A binder for this site on a RidA family protein from Streptosporangiales faces a mixed chemical problem. The surface is mostly loops and a short stretch of helix, where acidic side chains lie among glycines, prolines and leucines. Charged groups must find partners as they give up water, while the nonpolar patches need a close fit.

The target sequence is: MRVTFDNPATVPAPPNPAYSHTAHVTAGPMLYVAGQIALDENGEVDAPGDMTRQSEVVMSLLERILAAHGAGFADVVNIRTFLTDIGLRAEYGAVRARYFTGPPPTSTTVEVSRLFHPEALLEVEIVAALP

The starting antibody Fv is: VH: QVQLQQSDAELVKPGASVKISCKASGYDFTDYFIHWAKQKPEQGLEWIGYIDPYDGNTKYNEKFKGKATLTADKSSSTAYMQLNSLTSEDSAVYFCKRHRYDHWGQGTTLTVSS VL: DIQMTQSPASLSVSVGETVTITCRASENVRSLVAWYQQKQGKSPQLLVYAASRLADGVPSRFSGSGSGTQYSLKINSLQSEDFGSYYCQHHRPSLLTFGGGTRLEIK

Predicted structure:
């Protein structure tokens, strides 16, 4: 098995089923995906002020990037999420959960004061272990 | 459906305290902040603060620090606001609202009268 | 702190007229602006979110616009049920700020 997710018994278990504490990865190619924001076909931020819609766009972009490298969300070992409003975490979480159906990746979700594009509500970067 | 049900109107004497409740239903209570706002007759809305029911974290408008205390009870899906040292200036309608753009409680009227 | 300055404070108009209400933010609020209608004795009802998106079920005679520090709510062909108070609201990481309100009275 190339990737094994684990929650060591020496620390409290994750309070949220959406992530694992660790991912052990054996040697092989890794894919680092730059942070994605909710860009539409014209390069503009889609749905300003709408976390659910922007999350859908971001996850769809990540899905297409992974597919271009023969990968899917099952190959993701780390996900980092930067929100402009942590009070909207549940809207993001509901969308994200639709893409992760197996053992969950390692994860960080934080609030930041601003993102590069002023209309972006979130930015998401991932690391995948390529099959 | 999402519903925020507030406690009934209160008539209290100056100097007393009151605790207003906001019971949430139709969603997972710990998923969203609960905000509170004050509205005096024929006046605008003032933000009081929020509570995150997940961990109890709060933030207050400076004007209301020491006046308002926000708490939440996960087991009953209820947020509370306690108002202390009441004066006639505290007579108003108080609303709770969920952190989304919509979903307001119906309001609780507080009358402080000697 | 962010301030939302709303104007006019009140407005008396006839059915069928077009009304514009404005809201100025003290700093760039990145289109995180909502507009509410409040009927007397009722809680506020969402009209517009994200500066320009109509909430579900809101008549198309309502529209929002603006960016940066300047935002507007427009009501075309005013109806008798549109009287009441209107508020802009900004939300930014965990803070809410309301404009002072506009009372819309029907002549």
């Amino acid at each position: 098995m190339r990737v094994t997710f684990d929650n060591p018994a020496t620390v409290p278990a994750p309070p949220n089923p959406a992530y694992s504490h660790t991912a052990h990865v054996t040697a092989g190619p890794m894919l680092y995906v730059a942070g994605q924001i909710a860009l539409d076909e014209n390069g503009e931020v889609d749905a300003p002020g709408d976390m659910t819609r922007q999350s859908e766009v971001v996850m769809s972009l990540l899905e297409r990037i992974l597919a271009a490298h023969g990968a899917g969300f099952a190959d993701v070992v780390n996900i980092r999420t930067f929100l402009t409003d942590i009070g909207l975490r549940a809207e993001y979480g509901a969308v994200r959960a639709r893409y992760f159906t197996g053992p969950p990746p390692t994860s960080t979700t934080v609030e930041v004061s601003r993102l590069f594009h002023p209309e972006a509500l979130l930015e998401v970067e991932i690391v995948a272990a390529l099959p | 459906q999402v519903q925020l049900q507030q406690s009934d109107a209160e008539l209290v004497k100056p100097g007393a305290s009151v605790k207003i409740s906001c019971k949430a239903s139709g969603y997972d209570f710990t998923d969203y902040f609960i905000h509170w706002a004050k509205q005096k007759p024929e006046q605008g809305l003032e933000w009081i603060g929020y509570i995150d029911p997940y961990d109890g974290n709060t933030k207050y408008n400076e004007k209301f620090k020491g006046k308002a205390t926000l708490t939440a009870d996960k087991s009953s899906s209820t947020a509370y606001m306690q108002l202390n040292s009441l004066t006639s200036e505290d007579s108003a309608v108080y609303f709770c609202k969920r952190h989304r753009y919509d979903h307001w409680g119906q309001g609780t009227t507080l009358t402080v009268s000697s | 702190d962010i301030q939302m300055t709303q104007s006019p404070a009140s407005l008396s108009v006839s059915v069928g007229e077009t009304v514009t209400i404005t809201c100025r933010a003290s700093e760039n609020v990145r289109s995180l602006v909502a507009w509410y209608q409040q009927k007397q004795g009722k809680s506020p009802q969402l009209l517009v979110y994200a500066a320009s998106r109509l909430a579900d079920g809101v008549p198309s005679r309502f529209s929002g616009s603006g960016s940066g520090t300047q935002y507007s709510l427009k009501i075309n062909s005013l109806q008798s049920e549109d009287f009441g108070s209107y508020y802009c609201q900004h939300h930014r990481p965990s803070l809410l700020t309301f404009g002072g309100g506009t009372r819309l009275e029907i002549k």

Residues are numbered sequentially along each chain, without an antibody numbering scheme, and binder residues are marked VH or VL. Every structure and binding outcome here is computed, and none is measured.

## Step 1: VH D31S

Q: Is VH D31S predicted to weaken or strengthen the association with the target?

A: It is predicted to weaken it greatly. VH Asp31, in CDR-H1, rests against target Ala90, and with serine the model no longer finds a reliable arrangement. Serine is shorter and uncharged, but the contacts do not reveal which difference matters. The starting design stays.

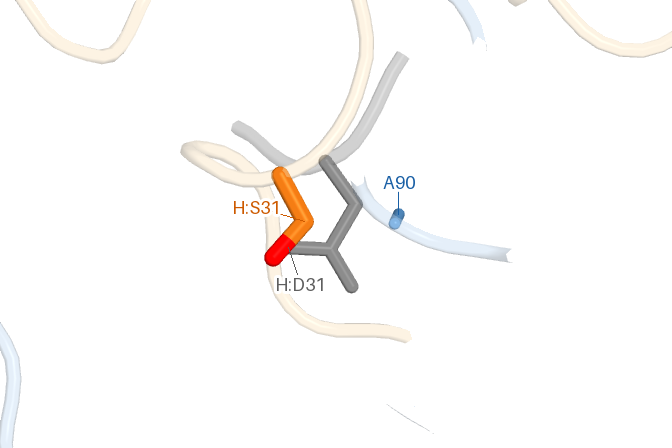
VH D31S beside target Ala90, with the old side chain in gray, the new one in orange and target residues in blue. These views use one predicted model apiece and draw its polar contacts as dashes; the discussion ignores those that don't recur across predictions.

## Step 2: VH F33L

Q: After VH F33L, is the binder expected to bind more or less avidly?

A: Less avidly, it seems. VH Phe33, also in CDR-H1, lies against target Gly87, whereas the leucine variant cannot be placed with confidence. Glycine leaves the backbone exposed, and a flat ring probably covers it better than a branched chain does. Phenylalanine stays.

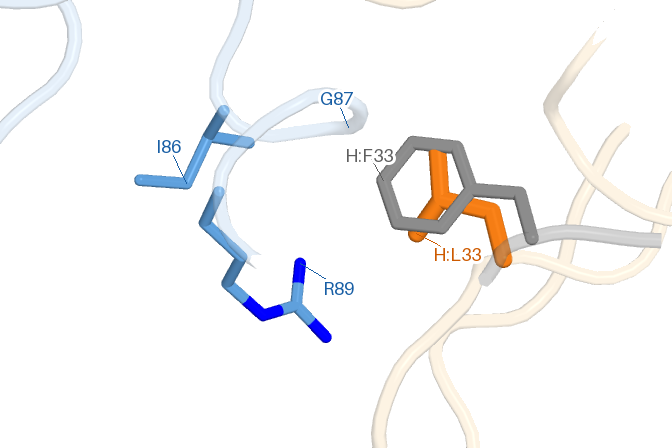
VH F33L near target Ile86, Gly87 and Arg89.

## Step 3: VL R30Y

Q: If the binder carried VL R30Y, would its predicted binding get stronger?

A: Yes, it would. VL Arg30, in CDR-L1, contacts only target Pro118. Tyrosine spreads across target Thr84, Arg114, Pro118, Glu119 and Ala120, and hydrogen-bonds to the backbone of Leu115. Elsewhere, VH Tyr32 gains a hydrogen bond to target Glu91, VH Phe33 reaches target Ile86, and VL His91 meets target Leu88.

A neutral side chain that both covers surface and hydrogen-bonds seems to suit this loop, perhaps also because it removes a positive charge near target Arg114. The edit is carried forward.

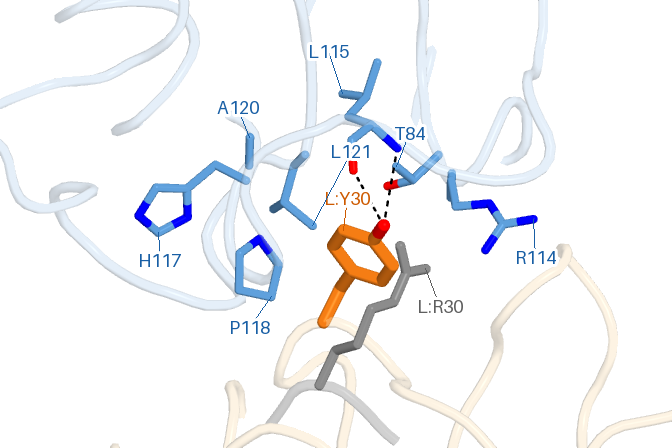
VL R30Y among target Thr84, Arg114, Leu115, Pro118 and Ala120.

## Step 4: VL Y49L

Q: How does the VL Y49L variant bind in the model, compared with the best design so far?

A: It is predicted to bind more weakly. Neither tyrosine nor leucine at this framework position keeps a lasting contact with the target. However, VL His91 loses its hydrogen bond to target Asp85 and its contact with Leu88, and VH Tyr32 loses its bond to target Glu91. VH Arg100 picks up target Leu88. The tyrosine may support the binding loops indirectly, and it stays.

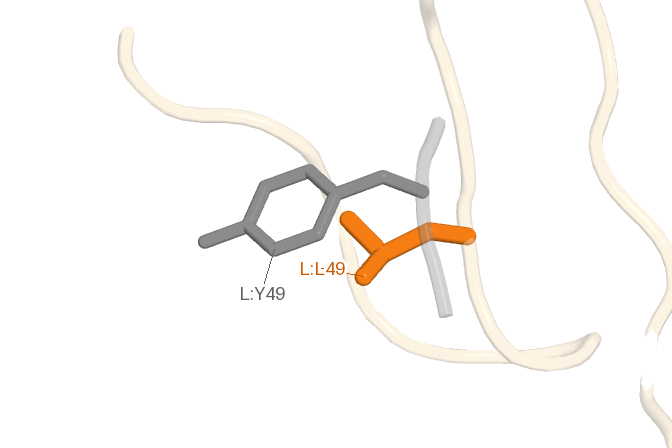
VL Y49L, with no target residue close enough to be drawn.

## Step 5: VL L32I

Q: What is the computed verdict on VL L32I: tighter, looser or the same?

A: Looser, by prediction. VL Leu32, in CDR-L1, fits against target Gly49 and Leu121, which isoleucine only grazes. VL Pro93 gains contact with target Asp85 and Glu111, but the VL His91 and VH Tyr32 interactions lost in step 4 disappear again. Isoleucine branches closer to the backbone, which may unsettle its neighbors in this version of the interface. The edit is not kept.

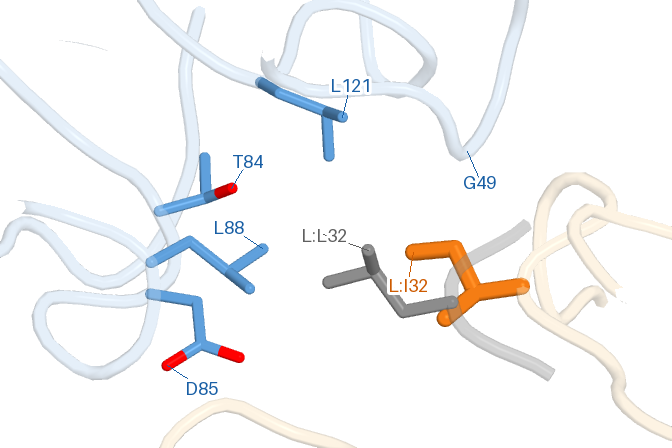
VL L32I near target Gly49, Asp85, Leu88 and Leu121.

## Step 6: VL P93K

Q: Going by the predictions, should VL P93K go into affinity maturation?

A: No; it seems to undermine predicted binding. VL Pro93, in CDR-L3, brushes target Thr84 and Glu111. Lysine makes equally faint contact with target Thr84, Asp85 and Ser113, without forming a salt bridge. Hydrogen bonds are lost from VL Arg92 to the target Ser113 backbone, VL His91 to target Asp85, and VH Tyr32 to target Glu91. Removing proline may loosen the loop with nothing to compensate here. Proline stays.

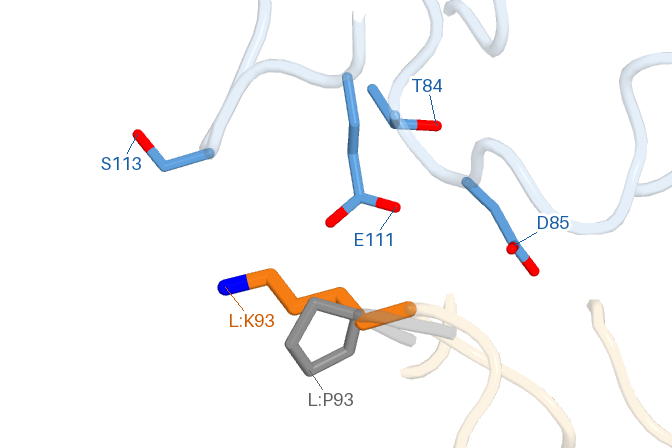
VL P93K near target Thr84, Asp85, Glu111 and Ser113.

## Step 7: VH D31S

Q: With VL Tyr30 now in place, does VH D31S weaken or strengthen the modelled association?

A: It weakens the modelled association sharply, as before. The contact of VH Asp31 with target Ala90 again gives way to an uncertain placement. The aspartate's charge might suit nearby target Arg89, though no salt bridge between them is seen. Aspartate stays.

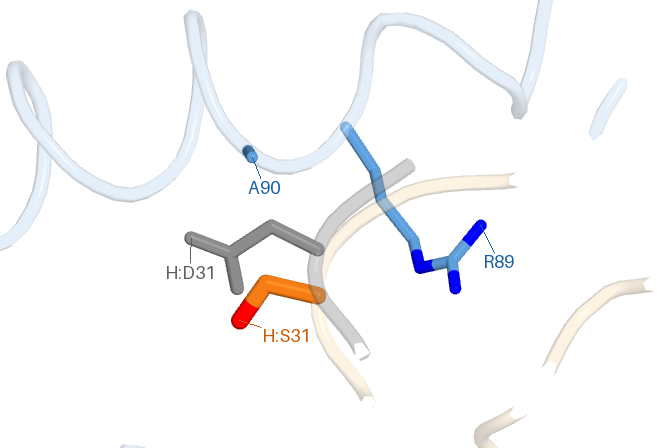
VH D31S beside target Arg89 and Ala90.

## Step 8: VL Y30Q

Q: After VL Y30Q, does the model have the binder holding on more or less avidly?

A: Apparently neither; predicted binding looks about unchanged. Glutamine gives up the tyrosine's hydrogen bond to target Leu115 but bonds to Thr84 and the backbones of Pro118 and Ala120. It also contacts target Leu121 and forms a backbone-to-backbone bond with Gly49, while VH Tyr32 loses its bond to target Glu91.

A ring therefore appears optional. What tyrosine and glutamine share is a neutral side chain that hydrogen-bonds to this loop. The best design so far keeps tyrosine.

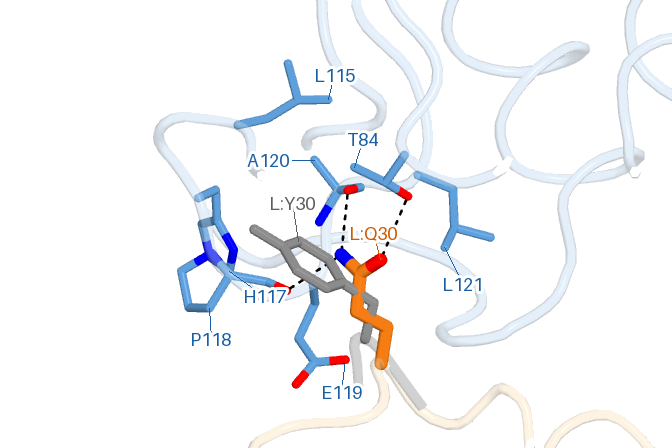
VL Y30Q among target Thr84, Leu115, Pro118, Ala120 and Leu121.

## Step 9: VH Y32T

Q: Would VH Y32T make the predicted binding stronger?

A: No, it would stay about the same. VH Tyr32, in CDR-H1, leans on target Glu91 and hydrogen-bonds to it. The smaller threonine bonds to the backbone of target Gly87 instead, and one polar contact plausibly makes up for the other. The edit is not kept.

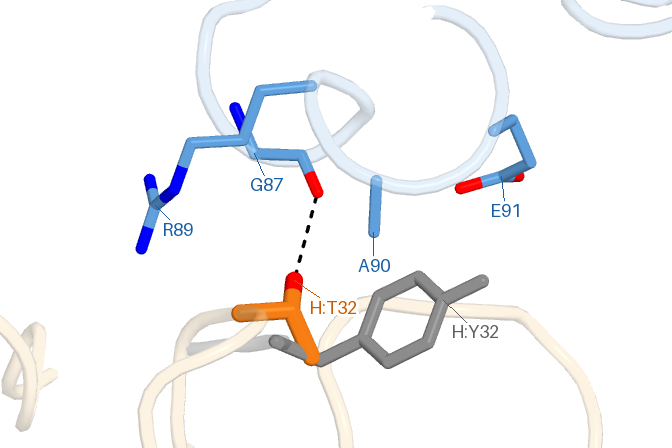
VH Y32T near target Gly87, Ala90 and Glu91.

## Step 10: VL R92K

Q: How is the VL R92K variant expected to compare with the best design so far?

A: It is expected to bind more weakly. VL Arg92, in CDR-L3, hydrogen-bonds to the backbone of target Ser113, while lysine merely skims target Thr84 and Asp85. Bonds from VL Ser94 to target Glu111 and VH Tyr32 to target Glu91 also go. The charge is unchanged, so arginine's reach and broader set of donors probably matter here. Arginine stays.

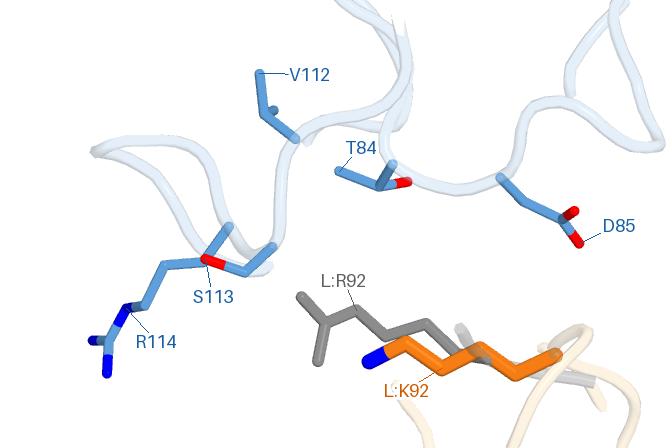
VL R92K near target Thr84, Asp85 and Ser113.

## Step 11: VH R100S

Q: Tighter, looser or the same: what is the prediction for VH R100S?

A: Tighter, in the model. VH Arg100, in CDR-H3, lies along target Glu91 and forms a salt bridge with it, whereas serine hardly reaches Leu88 or Glu91. VL Ala50 gains contact with target Asp50, and VL Pro93 with target Asp85. The hydrogen bonds from VH Tyr32, VL Arg92 and VL Ser94 named in step 10 are all lost.

The contacts do not readily explain the gain. Burying a bulky, charged arginine may cost more than its salt bridge repays. The edit is carried forward alongside VL R30Y.

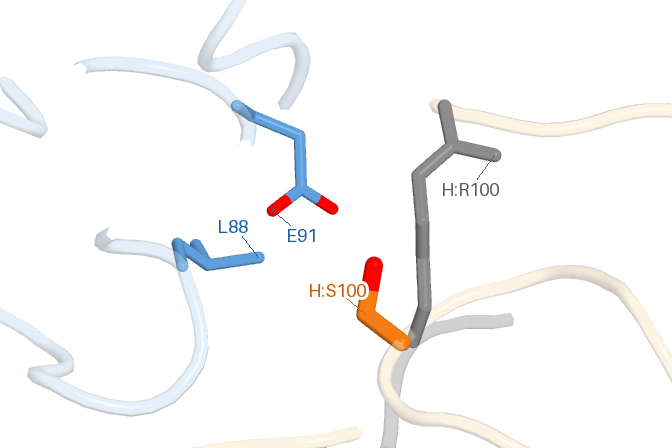
VH R100S beside target Leu88 and Glu91.

## Step 12: VL L32I

Q: With VH Ser100 present, do the predictions support taking VL L32I into affinity maturation?

A: Yes; it now seems to boost predicted binding. As in step 5, isoleucine trades leucine's snug fit on target Gly49 and Leu121 for a light touch, and VL Pro93 gains contact with target Glu111. This time nothing is lost elsewhere. The backgrounds differ only by VH R100S, which suggests that the smaller residue lets the interface accommodate isoleucine. The edit is carried forward.

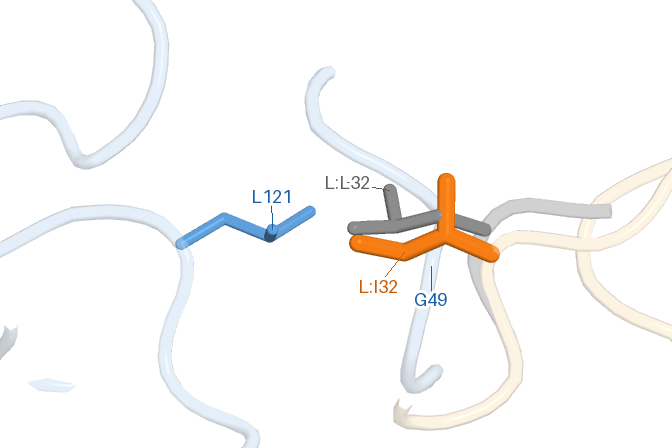
VL L32I beside target Gly49 and Leu121.

## Step 13: VH Y32W

Q: Does VH Y32W weaken or strengthen the computed association?

A: It is predicted to do neither. VH Tyr32 now sits against target Ala90, and the larger tryptophan covers both Ala90 and Glu91. VH His99 adds contact with target Asp85, and VH Ser100 hydrogen-bonds to target Glu91. Together with step 9, this suggests a position tolerant of very different sizes. Tyrosine stays.

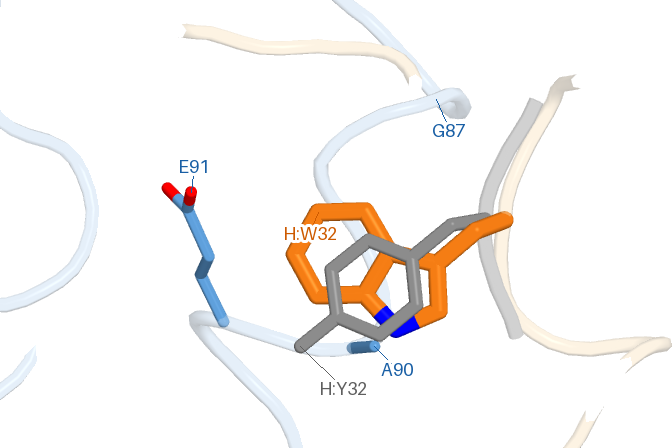
VH Y32W near target Gly87, Ala90 and Glu91.

## Step 14: VL P93K

Q: On this background, is the binder expected to bind more or less avidly after VL P93K?

A: Apparently neither; predicted binding is about the same. VL Pro93 now nestles against target Asp85 and Glu111, while lysine hydrogen-bonds to the backbones of target Thr84 and Ser113. VL Ser94 gains bonds to target Asp85, and VH Ser100 to target Glu91. These may offset the loss of proline, a compensation missing in step 6. The edit is not kept.

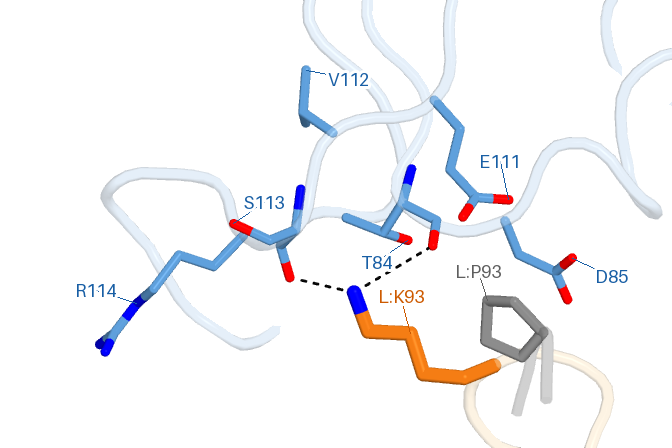
VL P93K among target Thr84, Asp85, Glu111 and Ser113.

## What this target wants

The best design overall carries VL R30Y, VH R100S and VL L32I. It is predicted to bind far better than the start, with a confidently modelled interface.

Its sequence is: VH: QVQLQQSDAELVKPGASVKISCKASGYDFTDYFIHWAKQKPEQGLEWIGYIDPYDGNTKYNEKFKGKATLTADKSSSTAYMQLNSLTSEDSAVYFCKRHSYDHWGQGTTLTVSS VL: DIQMTQSPASLSVSVGETVTITCRASENVYSIVAWYQQKQGKSPQLLVYAASRLADGVPSRFSGSGSGTQYSLKINSLQSEDFGSYYCQHHRPSLLTFGGGTRLEIK

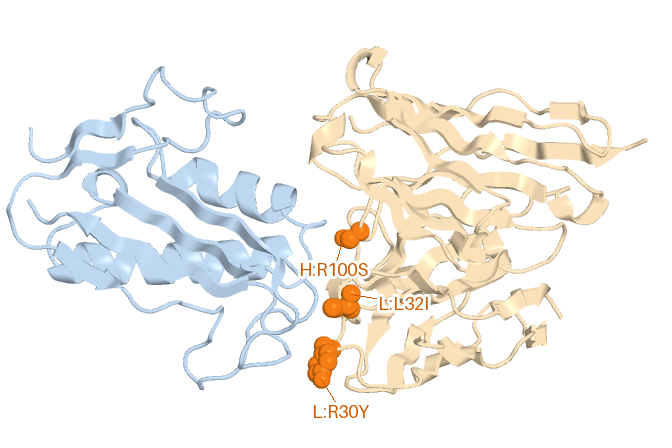
The whole final complex, with the target in pale blue, the binder in pale orange and side chains that differ from the start as orange spheres.

The predictions favor keeping aspartate at VH 31, against target Ala90, and a flat ring at VH 33, over target Ile86 and Gly87. Polar contacts complete the modelled interface, though their positions go untested: VH Asp52 pairs with target Arg89, VL Arg53 with target Asp50, VH His99 with target Asp85, and VH Tyr101 with the target Gly49 backbone.

Beside target Pro118, they favor a neutral, hydrogen-bonding residue at VL 30, either tyrosine or glutamine. At VH 100 they prefer a small serine, and only with it in place does isoleucine beat leucine at VL 32. VH 32 tolerates small or large side chains, while lysine at VL 93 at best matches proline.

They argue against serine at VH 31, leucine at VH 33 or VL 49, and lysine at VL 92. Despite this site's many acids, they also favor replacing the arginines at VL 30 and VH 100, so opposite charge alone is a poor guide.